Design review of a minibinder against a putative pterin-4-alpha-carbinolamine dehydratase

The starting design was a 69-residue minibinder with five strands, modelled with its sheet lying against a helix and a neighbouring strand of the target, a putative pterin-4-alpha-carbinolamine dehydratase. All structures and binding outcomes here were computed, and none came from an assay.

Target sequence: MSLADNKCIPCRGGVPPVPNDRAQALLKELGRGWSLNAQGHLERLFTFPDFAQALAFVNKVGAIAEAEGHHPDLYLAWGKVKVEIWTHKINGLTESDFYLAAKADREFEPFRATAS

Starting design: DDHYRIHIRFGKDNPPSYKGSFKDPNGEEYDLFIAWFKDKNDPKIYHSISTIKNKKTGKSRTIKETFKF

The binder's first strand paired with the target's strand, Ile6 and Ile8 making backbone hydrogen bonds to target Leu76 and Leu74. Binder Trp36, Phe67 and Phe69 rested on the helix, where target Asn59 drew hydrogen bonds from the sheet. Binder Phe22, Asp24 and Pro25 gathered around target Trp78. Each variant was made from the best design so far, called the parent, and compared with it.

The edit E65Y replaced a fifth-strand glutamate that hydrogen-bonded to target Asn59. For this variant, the predicted strength of binding grew, and it became the parent. Tyr65 lay against target Ala56 and Asn59, while binder Ser48 picked up a hydrogen bond to Asn59. The ring probably covered the helix better than glutamate had, without leaving the asparagine short of partners.

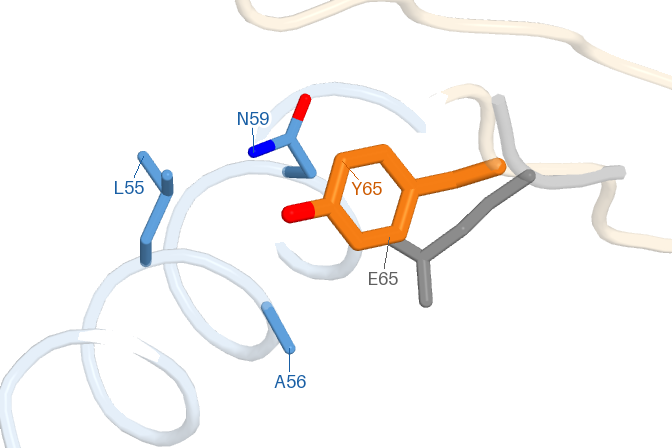
E65Y, with the old side chain in gray, the new one in orange, and target Leu55, Ala56 and Asn59 in blue. These views use one predicted model apiece and draw its polar contacts as dashes; some don't hold up in repeat predictions, and the text doesn't count them.

R5M changed a loop arginine that only grazed target Leu76 and Ala77. The computed consequence was essentially preserved binding, and the parent was kept. Met5 settled against target Tyr75, Leu76, Ala77 and Lys80, but the extra contact brought no evident benefit.

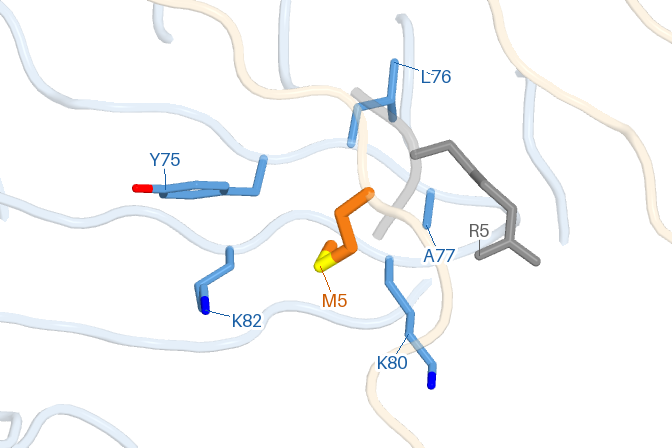
R5M beside target Tyr75, Leu76, Ala77 and Lys80.

Consider F10W/I34V, which enlarged a loop phenylalanine touching target Gly62, His71, Pro72 and Leu74, and shortened a third-strand isoleucine that skimmed the helix. It tended to worsen predicted binding and was dropped. Trp10 lost target Pro72, Val34 stayed marginal, and binder Trp36 and Ser48 lost hydrogen bonds to target Asn59. The larger ring may have shifted the sheet, although neither edit was tried separately.

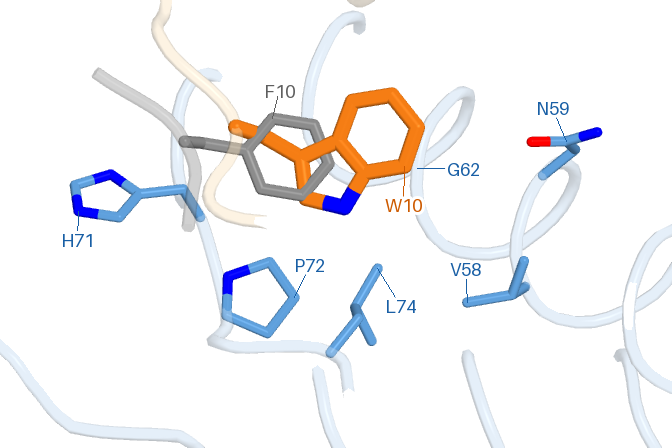
F10W among target Gly62, His71, Pro72 and Leu74.

P16G/Y65E removed a loop proline resting on target Glu66 and reverted the tyrosine covering target Ala56 and Asn59. By the prediction, this variant may well have bound far less tightly than the parent. Gly16 made no lasting contact, and Glu65 hardly reached the helix. Undoing the earlier gain plausibly explained part of the loss, and glycine may also have loosened the loop.

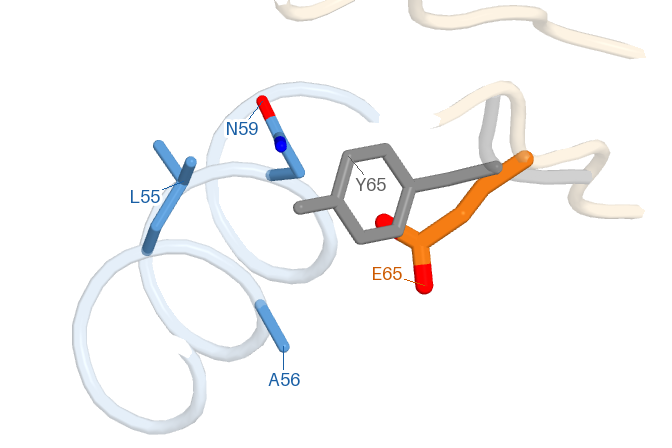
Y65E facing target Leu55, Ala56 and Asn59.

Y4F/Y46R replaced a loop tyrosine on target Leu45, Tyr75, Ala77 and Lys82, and a fourth-strand tyrosine on target Glu66 and Ala67. Modelled binding strength grew, and both edits were carried forward. Phe4 kept the old contacts and added target Leu76 and Lys80, while Arg46 kept the same neighbours. Losing the hydroxyl may have let the ring sit more snugly, and arginine may have suited the nearby glutamate, but the credit could not be divided.

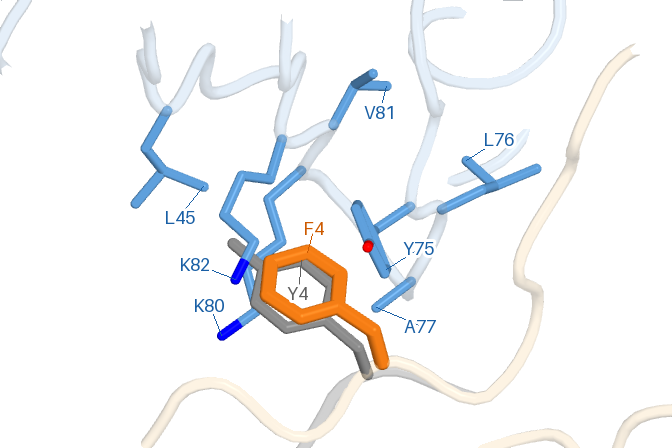
Y4F against target Leu45, Tyr75, Leu76, Ala77, Lys80 and Lys82.

F4D put aspartate in place of that phenylalanine, which spanned the target's strands around Tyr75. The predicted consequence was weakened binding, so Phe4 stayed. Asp4 found no stable partner despite target Lys80 and Lys82 nearby. This patch apparently offered a packing surface, including the lysines' hydrocarbon stems, more than a site for negative charge.

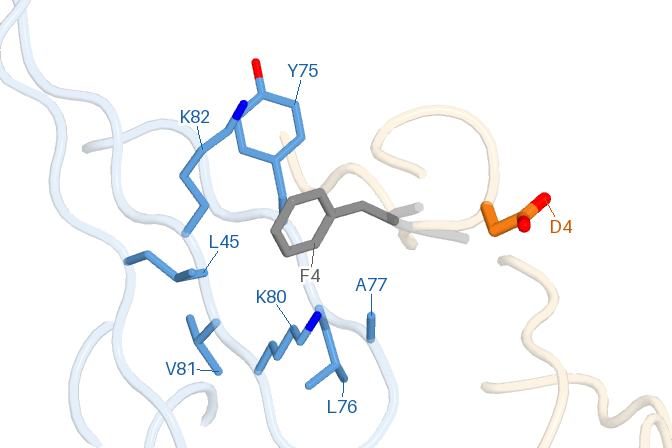
F4D near target Tyr75, Lys80 and Lys82.

Next came N14K/P16A, in a loop where Asn14 had no steady hold on the target and Pro16 touched target Glu66. The pair tended to improve computed binding and joined the parent. Lys14 formed a salt bridge with Glu66, and Ala16 kept the packing against it. The new charge pair was a likely contributor, though its effect was not separated from that of the alanine.

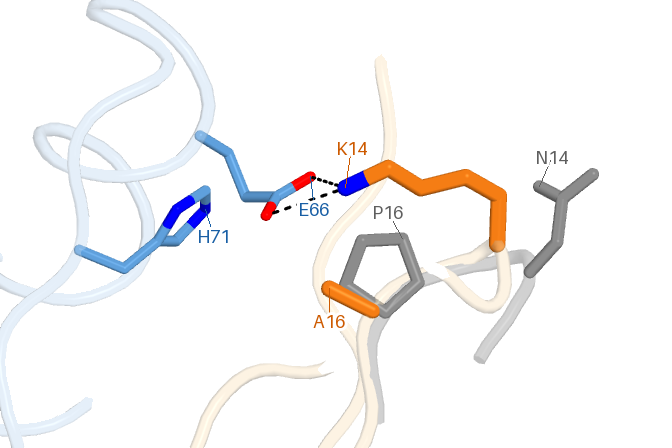
N14K/P16A with target Glu66 and His71.

A16E/F69R placed charges at the alanine beside target Glu66 and at the terminal phenylalanine on target Ala63, Ile64 and Ala67. This variant was predicted to bind less tightly than the parent. Glu16 lost its contact, and Arg69 only brushed target Glu66 and Ala67. Repulsion between the glutamates and the uncovering of a nonpolar stretch of helix could each have contributed.

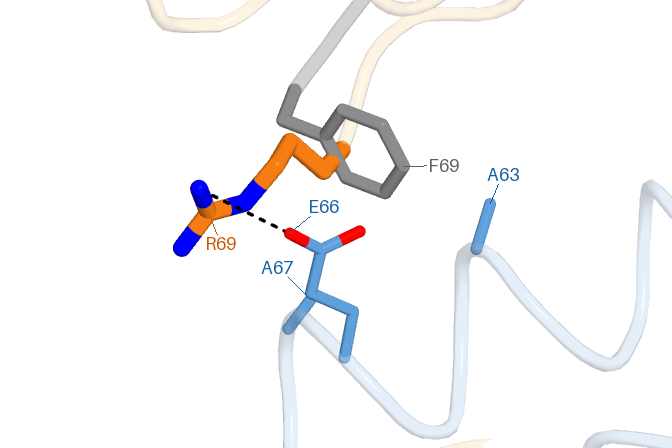
F69R near target Ala63, Glu66 and Ala67, with the old binder laid onto the new pose.

S48N enlarged a fourth-strand serine that touched and hydrogen-bonded to target Asn59. The expected strength of binding shrank sharply, and serine was retained. Asn48 still made the bond, but binder Asp2 lost a salt bridge to target Lys80, and binder Phe10 and Ala16 left target Pro72 and Glu66. Such scattered losses suggested that extra bulk here disturbed the seating of the whole binder.

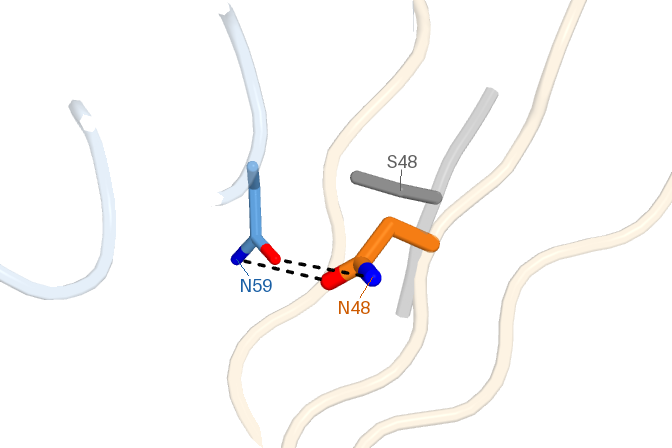
S48N opposite target Asn59.

P25S replaced the loop proline lying against target Trp78. The modelled result was weakened binding, and the edit was discarded. Ser25 did not stay in contact, and binder Asp24 also came off the tryptophan. Proline probably supplied both a nonpolar face for the indole ring and the stiffness to hold the loop there.

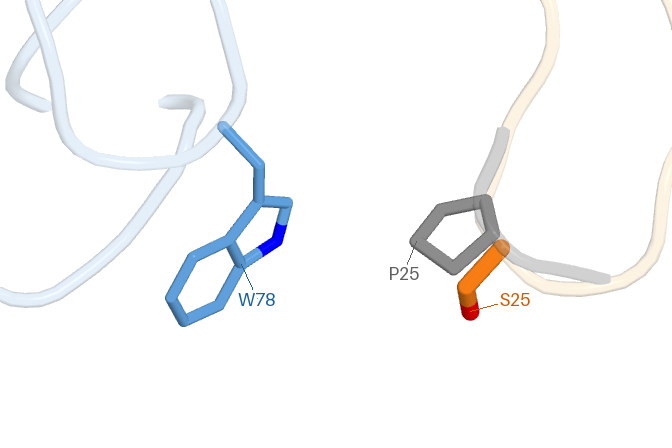
P25S beside target Trp78.

Consider I8V/S48D, which trimmed the first-strand isoleucine paired with target Leu74 and put an acid in place of the serine bonded to target Asn59. Predicted binding worsened greatly, and the parent stood. The binder could not be placed reliably on the target, so there were no new contacts to interpret. Burying a carboxylate may have been costly, but this pair could not show which edit mattered.

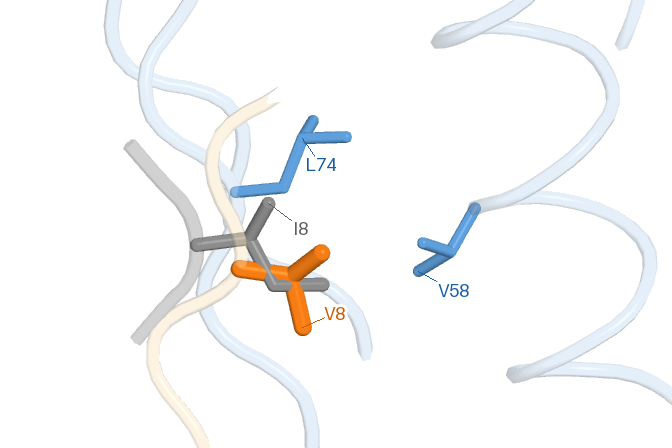
I8V from the double variant, with target Val58 and Leu74.

I8V was then made by itself, at the residue whose backbone bonded to target Leu74. Taken alone, it was predicted to bind far less tightly than the parent. Val8 kept the backbone bond, while the salt bridges from binder Asp2 and Lys14 disappeared. The local contacts did not explain so large a cost for one carbon. Since this edit sufficed for a large loss, the effect of S48D remained unknown.

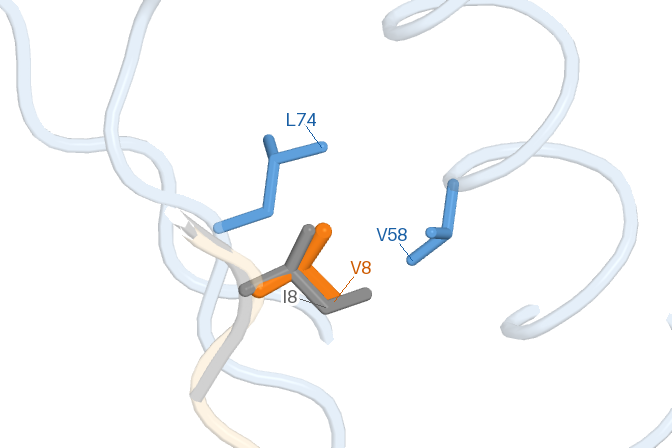
I8V alone, with target Val58 and Leu74.

S50T added a methyl group to a fourth-strand serine that touched target Leu55 and hydrogen-bonded to target Asn59. Computed binding strength persisted at about the same level, and the parent was unchanged. Thr50 kept both interactions, presumably because its hydroxyl did the same job and the methyl found room.

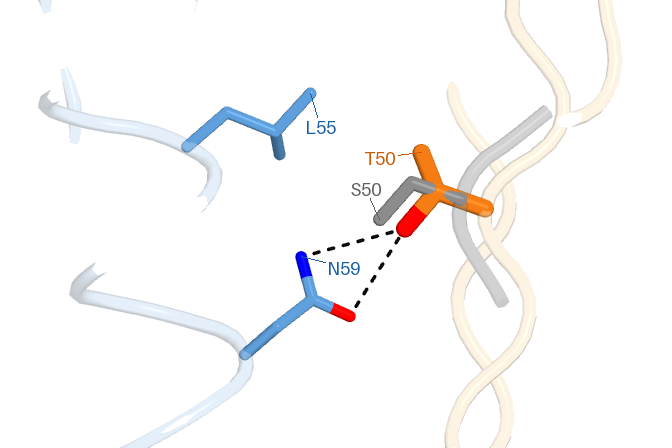
S50T facing target Leu55 and Asn59.

F4E/H7K replaced the phenylalanine spread over the target's strands and a first-strand histidine hydrogen-bonded to target Asp73 and Tyr75. The predicted consequence was greatly weakened binding, and neither edit was kept. Glu4 scarcely reached target Leu76 and Ala77. Lys7 formed a salt bridge with Asp73 and still touched Tyr75, but no longer hydrogen-bonded to it. As with F4D, losing the ring was probably costly, while the lysine's share was unresolved.

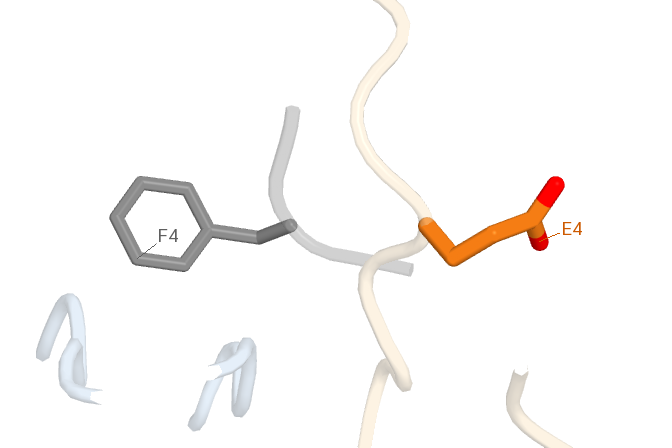
F4E, with the old binder laid onto the new pose and no target residue close enough to draw.

Next was Y65E/F69Y, which changed the tyrosine on target Ala56 and Asn59 and the phenylalanine on target Ala63, Ile64 and Ala67. It tended to worsen modelled binding and was set aside. Glu65 touched Ala56 and hydrogen-bonded to Asn59, while Tyr69 held only Ala67. The loss fitted the earlier preference for Tyr65, and the added hydroxyl may also have suited the nonpolar patch poorly.

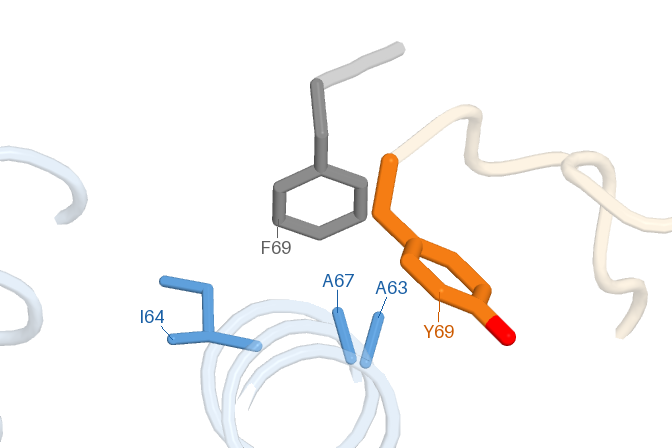
F69Y beside target Ala63, Ile64 and Ala67.

I6V shortened a first-strand isoleucine that lay against target Phe51 and Leu76. On the computed evidence, this variant may well have bound less tightly than the parent. Val6 kept its backbone bond and packing with Leu76 but no longer reached Phe51, suggesting that isoleucine's length was needed to bridge the two.

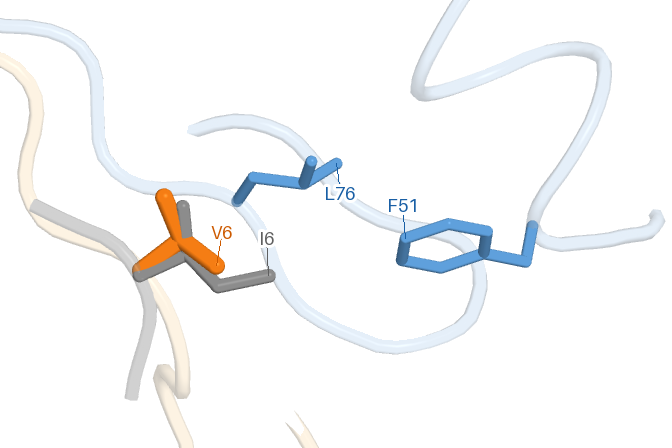
I6V with target Phe51 and Leu76.

The best design overall carried Y4F/N14K/P16A/Y46R/E65Y. It was predicted to bind far better than the starting design, with a confidently modelled interface.

Final design: DDHFRIHIRFGKDKPASYKGSFKDPNGEEYDLFIAWFKDKNDPKIRHSISTIKNKKTGKSRTIKYTFKF

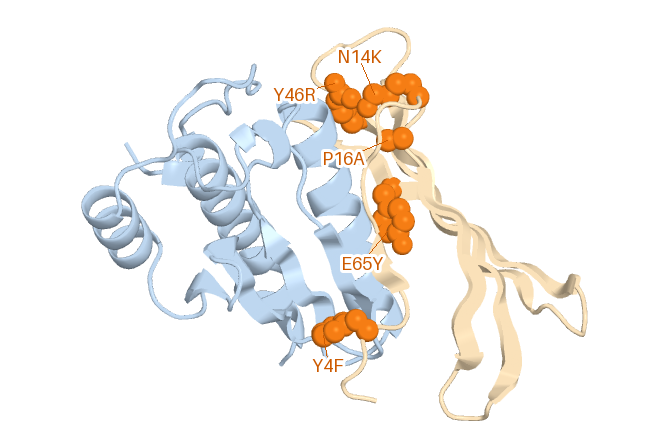
The final complex, with the target in pale blue, the binder in pale orange, and side chains that differ from the start as orange spheres.

Along the target's strands, the predictions favored backbone pairing through binder Ile6 and Ile8, with isoleucine preferred to valine at both, and Phe4 covering the patch around target Tyr75. Beyond the pairing, they favored Pro25 against target Trp78. On the helix, they favored Tyr65 over target Ala56 and Asn59, with small hydroxyl side chains facing that asparagine: serine at binder position 48, and serine or threonine at 50. Binder Trp36 and Phe67 also covered the helix but were never varied.

Evidence from paired edits was less direct, but supported keeping binder His7, Phe10 and Phe69, and placing Lys14, Ala16 and Arg46 around target Glu66. The predictions argued against acids at binder positions 4 and 65, asparagine at 48, and trimming the nonpolar side chains of the pairing strand even where its backbone hydrogen bonds survived.